# Fitting a nanobody to a FAR1 domain-containing protein

How do you cover greasy side chains when they sit among charges that prefer to stay in water? That is the problem at this mostly helical site on a FAR1 domain-containing protein from Ophiocordycipitaceae, where leucines and alanines lie beside acidic, basic and other polar residues.

The target sequence: MESLFTSKFPTYEAAIQACDDVARTQGFALAIHSKRPNARSPTSVYLRCSKGRKFVSHPDESVDESKRRRTKTQMTQCPYRLSIKKTFKGMGRNWVVSGAAEKHNHEFFPANEHRKYRNEVLAKHLGDIIKAHEAGLRPVLIAAQLHSRAEEDGEVELAAISIKDINNALARHRQQQLASQTPESMPSPNLTKQV

The starting nanobody: QVQLQESGGGLVQAGGSLRLSCAASGRTISTYNMGWFRQAPGKEREFVATIGAIFGFTYYTDSVKGRFTISRDNAKNTVYLQMNSLKPDDTAVYYCAAQSPRSVNYKNENLFDYWGQGTQVTVSS

Structure prediction before any mutation:
Amino acid sequence: MESLFTSKFPTYEAAIQACDDVARTQGFALAIHSKRPNARSPTSVYLRCSKGRKFVSHPDESVDESKRRRTKTQMTQCPYRLSIKKTFKGMGRNWVVSGAAEKHNHEFFPANEHRKYRNEVLAKHLGDIIKAHEAGLRPVLIAAQLHSRAEEDGEVELAAISIKDINNALARHRQQQLASQTPESMPSPNLTKQV
Amino acid sequence: QVQLQESGGGLVQAGGSLRLSCAASGRTISTYNMGWFRQAPGKEREFVATIGAIFGFTYYTDSVKGRFTISRDNAKNTVYLQMNSLKPDDTAVYYCAAQSPRSVNYKNENLFDYWGQGTQVTVSS
């Protein structure tokens, strides 16, 4: 990661991607914490560790009052952070990455054990998964065909796509289609013909 | 019932190219995994290449990877095998075959239900 601190990037998206590539190789995942001053035209982007399976929540100072929760499932939020800031010194390459002093407080895991990286591979194949399901393949057969491709290509992340991952992707697709029919007539994501 | 007819076989020098065609009739090939197998004299029939119906994934035996390309044209109801950089060891009768789109084993000849008559490919040294 620290090797990126001497690099300049043309966009903050390119800088994020470079950070994600290193994080994937090292065995952790990053999430966008915030964009400042706003998401449309940021001059700063702040990244946080997603802590493997734990989501990076918006910490309210009172959120951690649940000290009776099981502490091994409530890991202390990883304090590792990165900053991506626009500078005005470079010609067209004016985004730089810097790290906070904090270190990771958890073990690292291979990329295929992170939901983020599995979801990225799933998204790459989503169109084909939907097409296969519409052609009448059940999720178990869809998974088996993807795993056969993974073996042929040596794509270890594709081999880690579960039947559950496929079911969840198909459910999200159905929800998106329902939400796109009459967005203003829906007080929630569920679309009904009677409101 | 689908009927399969291979064409495009012949004699070619080592290093040359051939394109095999497999025309289907009776049913469209768009719903089948389509494959090529070959049998050299005195040897067992072996897998060469398959193209999947649903995902369009292609599978090749190791000895032809990078030299052979399987493709399909659903509008012409035809599957192709482009064979480049041919070697004498590629000499065989080449068979087109079709299998259920629900199969997850693309290389096992016993899971292919429909077969063509074969076309001879001879590669001279």
């Amino acid at each position: 990661m620290e090797s990126l601190f001497t690099s300049k990037f043309p966009t903050y998206e390119a800088a994020i991607q470079a950070c994600d590539d290193v994080a994937r190789t090292q065995g952790f995942a990053l999430a966008i914490h915030s964009k400042r001053p706003n998401a449309r035209s940021p001059t700063s982007v702040y990244l946080r560790c997603s802590k493997g399976r734990k989501f990076v929540s918006h910490p309210d100072e009172s959120v951690d009052e649940s000290k009776r929760r099981r502490t091994k499932t409530q890991m202390t939020q990883c304090p590792y952070r990165l900053s991506i800031k626009k500078t005005f010194k470079g010609m067209g390459r004016n985004w730089v990455v810097s790290g906070a002093a904090e270190k990771h407080n958890h073990e690292f895991f291979p990329a295929n054990e992170h939901r983020k990286y599995r979801n990225e591979v799933l998204a790459k194949h989503l169109g084909d998964i939907i097409k296969a399901h519409e052609a009448g393949l059940r999720p178990v057969l869809i998974a088996a065909q993807l795993h056969s491709r993974a073996e042929e290509d040596g794509e270890v992340e594709l081999a880690a796509i579960s039947i559950k991952d496929i079911n969840n992707a198909l459910a999200r697709h159905r929800q998106q289609q329902l939400a796109s029919q009459t967005p203003e007539s829906m007080p929630s994501p569920n679309l009904t013909k009677q409101v | 019932q689908v009927q399969l007819q291979e064409s495009g076989g012949g004699l070619v020098q080592a290093g040359g190219s051939l394109r095999l065609s497999c025309a289907a009739s009776g049913r469209t090939i768009s719903t089948y995994n389509m494959g090529w197998f070959r049998q050299a004299p005195g040897k067992e029939r072996e897998f060469v290449a398959t193209i999947g119906a649903i995902f369009g994934f292609t599978y090749y035996t190791d000895s032809v990877k990078g030299r052979f390309t399987i493709s399909r044209d659903n509008a012409k109801n035809t599957v192709y095998l482009q064979m480049n950089s041919l070697k004498p060891d590629d000499t065989a009768v080449y068979y087109c075959a079709a299998q259920s789109p629900r199969s997850v084993n693309y290389k096992n000849e016993n899971l292919f239900d429909y077969w063509g008559q074969g076309t001879q490919v001879t590669v001279s040294s």

Every structure here is computed, and every verdict on binding comes from a prediction of the interface, with nothing measured. Each candidate is built from and compared with the baseline, the best design so far. Numbering is sequential along each chain rather than by an antibody scheme. Residues mentioned from 125 upward are the target's, and the rest are the binder's.

1. What happens when the binder's CDR3 loop takes Y106->S and K107->Y together? Predicted affinity falls sharply. In the baseline, Y106 grazes target Q145 and S148, while K107 forms a salt bridge with target E152. The candidate has no reliable modelled placement, and the loss cannot be assigned to either substitution alone.

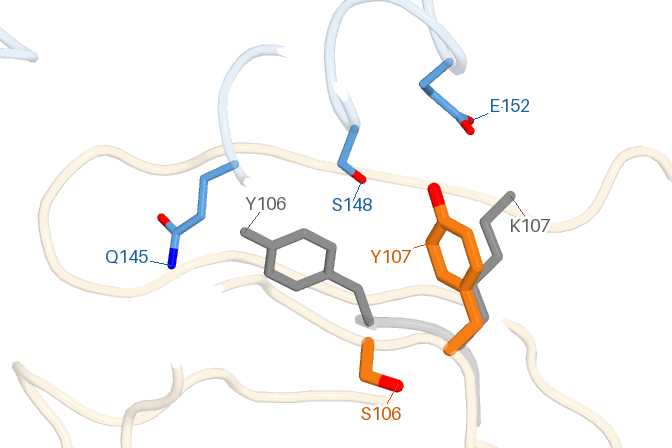
Y106->S and K107->Y are overlaid on the baseline pose, with old side chains gray, new ones orange, and target Q145, S148 and E152 blue. The close-ups each come from a single predicted structure, whose polar contacts are dashed; a bond that most other predictions lack is treated as absent in the text.

2. What does K107->L do on its own? The predicted effect is strongly negative. Leucine keeps a hydrocarbon side chain but has no charge to offer target E152, and no convincing pose emerges. Both replacements of K107 remove the salt bridge, which suggests that this charge pair matters.

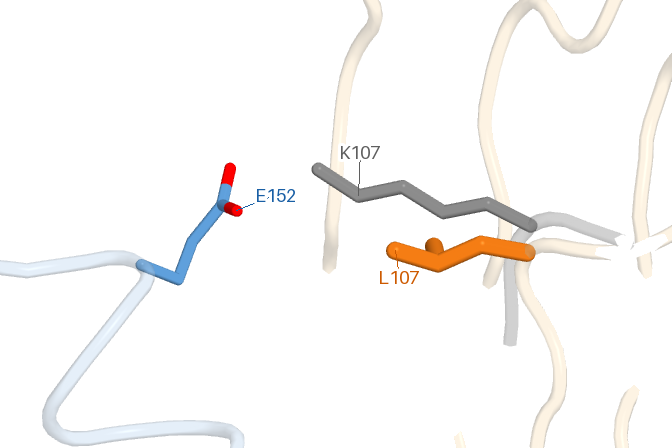
K107->L is overlaid on the baseline pose beside target E152.

3. How does I54->V in CDR2 fare? It is predicted to be neutral, so I54 stays. Isoleucine rests against target A132 and L137, while the shorter valine reaches only A132. Nearby, binder F57 gains target H125 and F55 loses A132, small exchanges that may cancel out.

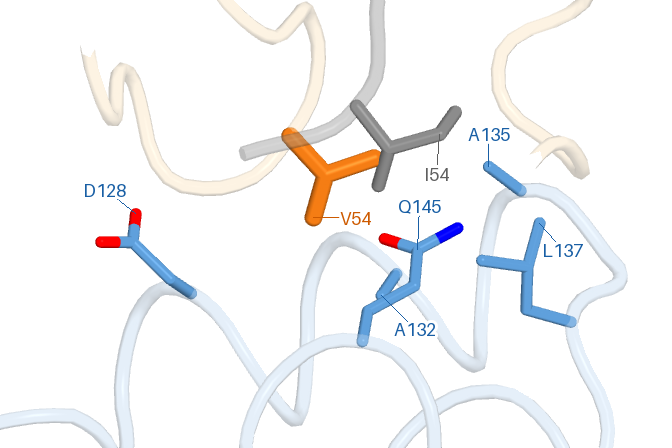
I54->V appears with target A132, A135 and L137.

4. What about Y59->T, further along CDR2? Predicted affinity decreases. The tyrosine lies against target R149 and E152, whereas the threonine candidate cannot be placed with confidence. A broad ring may cover these long charged side chains in a way that a short residue cannot.

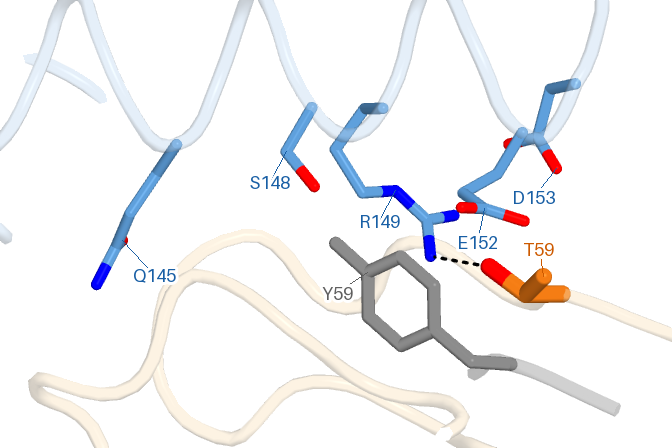
Y59->T is shown near target S148, R149 and E152.

5. Does Y106->N alone make a difference in CDR3? It is predicted to be strongly deleterious, and the pose becomes uncertain. Y106 only brushes target Q145 and S148, so its contacts do not explain so large a loss. The ring might instead support the shape of the loop.

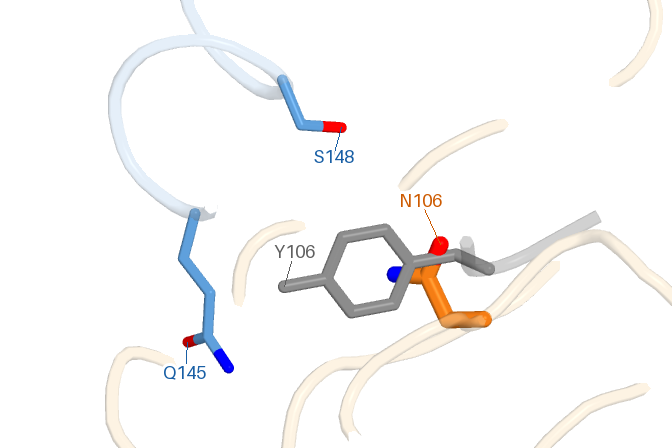
Y106->N is superimposed on the baseline pose with target Q145 and S148.

6. What comes of pairing F55->R with F57->Y in CDR2? Predicted affinity falls steeply. F55 sits against target D128, A132, Q145 and L146, and F57 against L146 and R149, but the candidate finds no dependable pose. Partly burying arginine's charge could be costly even near D128, though the added hydroxyl at 57 may also contribute.

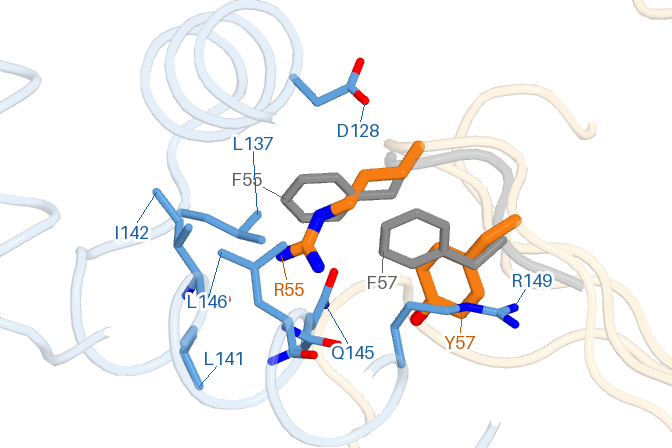
F55->R and F57->Y are overlaid on the baseline pose near target D128, Q145, L146 and R149.

7. How does CDR2 respond to Y59->S? The predicted effect is negative. Serine, like threonine, offers a hydroxyl without the ring that meets target R149 and E152, and the placement is again unclear. In this baseline, a small polar residue seems a poor stand-in for tyrosine.

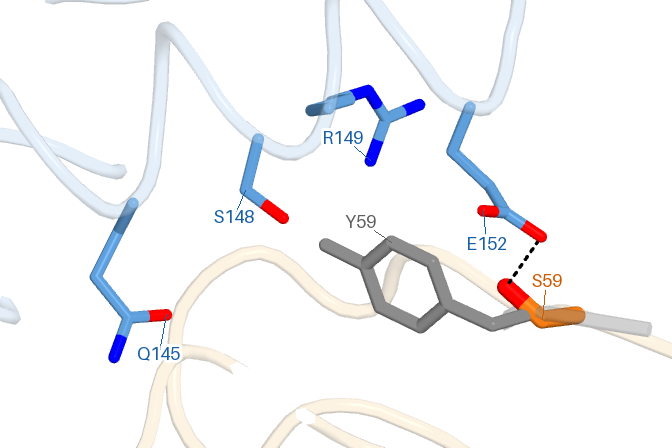
Y59->S appears with target Q145, S148, R149 and E152.

8. What if CDR2 takes I54->Y? Predicted affinity rises, and this candidate becomes the baseline. Tyrosine keeps the contacts with target A132 and L137 and adds A135, plausibly because small alanines leave room for a flat ring. Binder F55 loses A132 and Q145, while F57 gains H125. That gain also accompanies the neutral valine, so wider coverage at 54 is the likelier explanation.

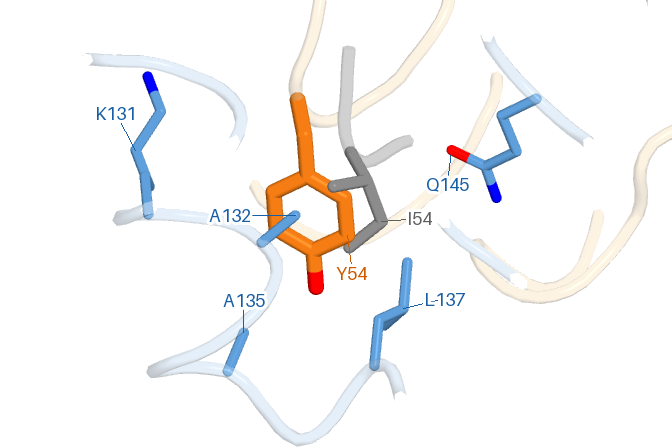
I54->Y is shown with target A132, A135 and L137.

9. What does R102->Y do in CDR3? Predicted affinity falls. Arginine leans on target L141, and tyrosine touches both L137 and L141, so the packing does not account for the result. Arginine's charge or flexibility may be worth more than the extra hydrophobic contact.

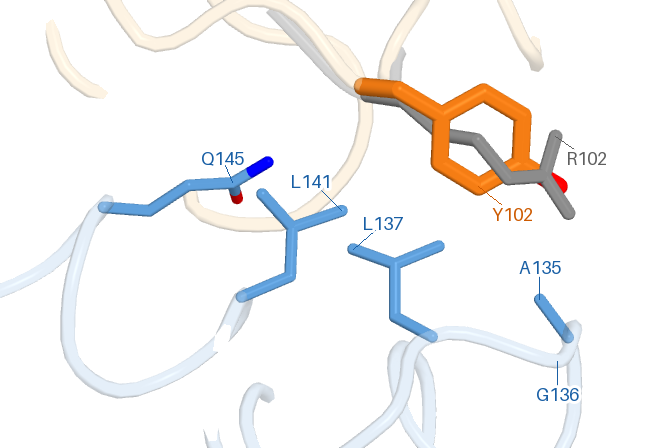
R102->Y is drawn beside target G136, L137 and L141.

10. How do Y59->T in CDR2 and R102->K in CDR3 behave together? Predicted affinity holds about level, and neither is kept. The pose shifts: T59 has no lasting contact in place of target R149 and E152, and residue 102 moves from L141 to G136 and L137. Binder F57 loses H125 and L146, and T58 loses its backbone hydrogen bond to R149, but F55 gains A132, I142 and Q145. This rearrangement may offset the missing ring.

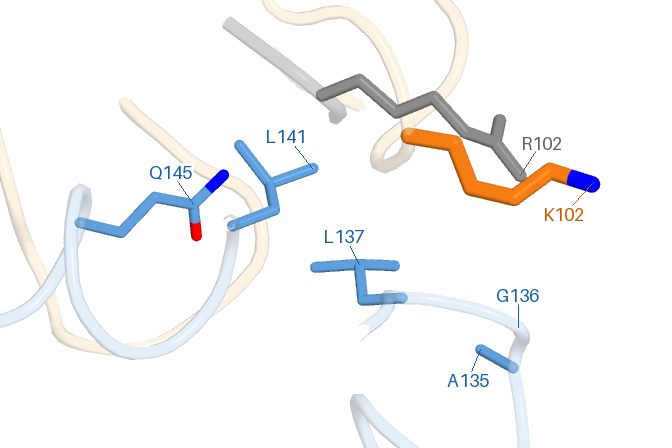
R102->K appears with target G136, L137 and L141.

11. What follows from F57->N in CDR2? The substitution is predicted to be neutral, leaving the baseline unchanged. Asparagine trades the ring's contacts with target H125, L146 and R149 for Q145. Binder T58 loses its hydrogen bond to R149, and Y59 leaves R149 and E152. F55 again picks up A132, I142 and Q145, which may compensate.

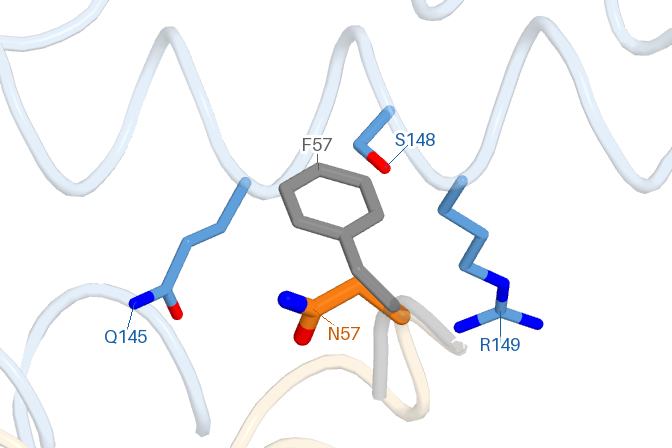
F57->N is shown near target Q145, S148 and R149, with the old binder overlaid on the new pose.

12. What about Y59->F in CDR2 with R102->S in CDR3? Predicted affinity decreases greatly, and no trustworthy pose remains. One substitution strips the hydroxyl from the ring beside target R149 and E152, and the other removes the long, charged side chain on L141. Either or both could be responsible.

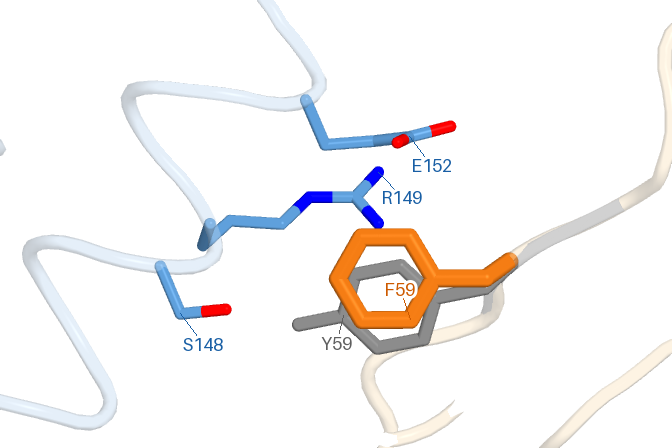
Y59->F is superimposed on the baseline pose with target S148, R149 and E152.

13. How does F55->L fare in CDR2? The predicted effect is large and negative. In this baseline F55 nestles against target D128, I129 and L146, while the leucine candidate has no well-defined placement. Hydrophobicity alone seems insufficient, pointing to a need for the ring's size or flat shape.

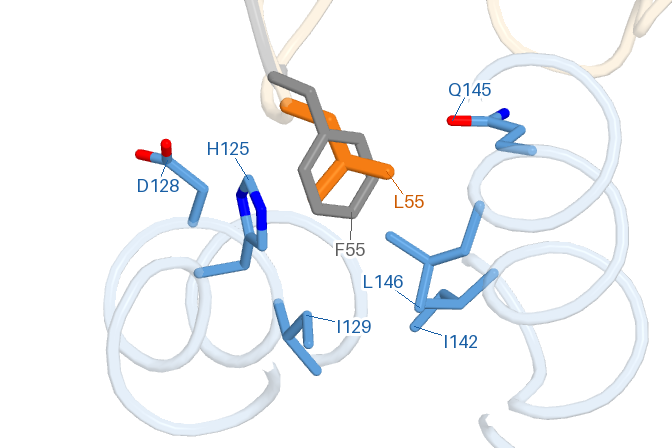
F55->L is drawn among target D128, I129, I142 and L146.

14. What happens with F57->W in CDR2 and V104->L in CDR3? Predicted affinity increases, and both enter the baseline. Tryptophan retains target H125, L146 and R149 and also reaches L158. Leucine keeps valine's packing against A144 and Q145 and adds L141. The binder's framework K65 loses its salt bridge to E152. Covering more leucine surface may outweigh that loss, but neither substitution can be credited separately.

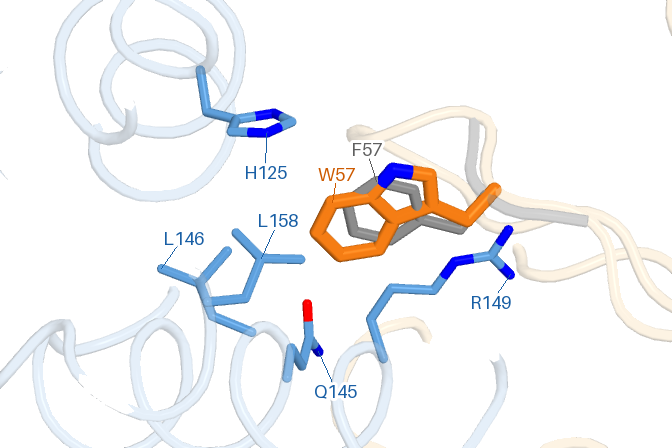
F57->W appears with target H125, L146, R149 and L158.

15. Does T31->D in CDR1 change anything? It is predicted to be beneficial and joins the baseline. Threonine has no persistent contact with the target, and aspartate only skims A135. That faint touch does not explain the gain.

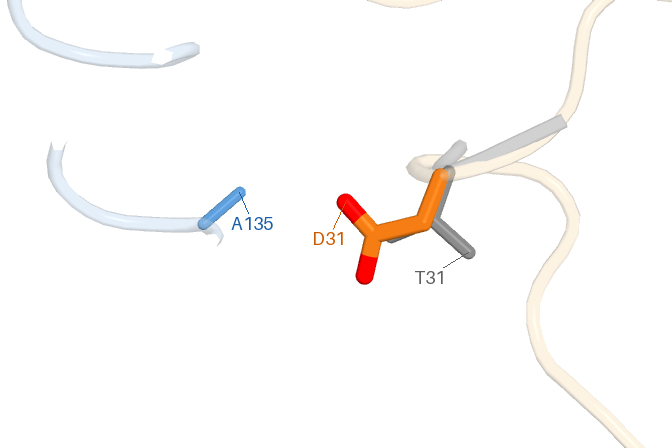
T31->D is shown beside target A135.

16. What does F55->K do in CDR2? Predicted affinity falls a long way, so F55 stays. A flexible, charged chain replaces the ring against target D128, I129 and L146, and the pose is unresolved. Any attraction to D128 apparently cannot replace aromatic packing, consistent with the leucine and arginine candidates.

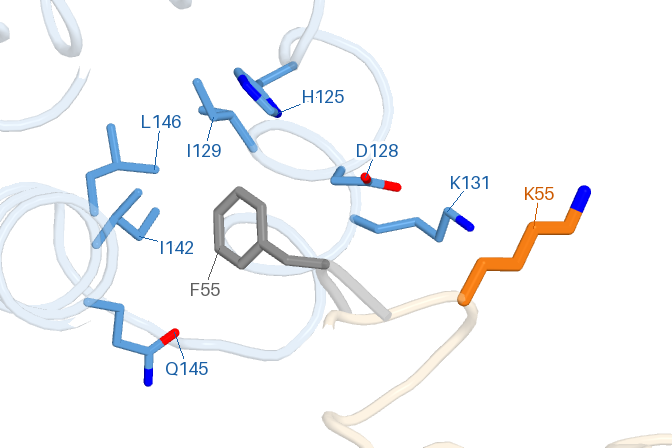
F55->K is overlaid on the baseline pose near target D128, I129 and L146.

The best design overall carries T31->D, I54->Y, F57->W and V104->L. Its predicted affinity is far higher than that of the starting nanobody, although confidence in the modelled interface is only moderate.

Its sequence: QVQLQESGGGLVQAGGSLRLSCAASGRTISDYNMGWFRQAPGKEREFVATIGAYFGWTYYTDSVKGRFTISRDNAKNTVYLQMNSLKPDDTAVYYCAAQSPRSLNYKNENLFDYWGQGTQVTVSS

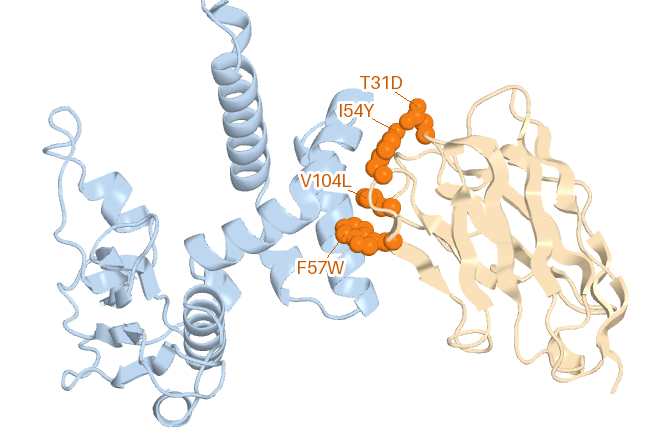
The whole final complex shows the target in pale blue, the binder in pale orange, and side chains that differ from the start as orange spheres.

So what does this target want from a binder? The predictions favor an aromatic CDR2, with Y54 over target A132, A135 and L137, F55 against D128, I129 and L146, and Y59 along R149 and E152. They also favor W57 and L104 as a pair, reaching target L158 and L141, although position 57 tolerates asparagine in an earlier baseline. D31 is favored for reasons that remain unclear.

Around that packing, the favored design supplies polar partners. Binder K107 offers a positive charge to target E152, and R102 hydrogen-bonds to the backbone of G136 while resting on L141. Backbone hydrogen bonds link binder T58, P101 and L104 to target R149, Q145 and S148, respectively.

The predictions argue most strongly against swapping F55 for an aliphatic or positively charged residue, removing the charge at 107, or making Y106 small and polar, however light its contacts look. They also disfavor tyrosine at 102 and, as a lone substitution, a small polar residue at 59.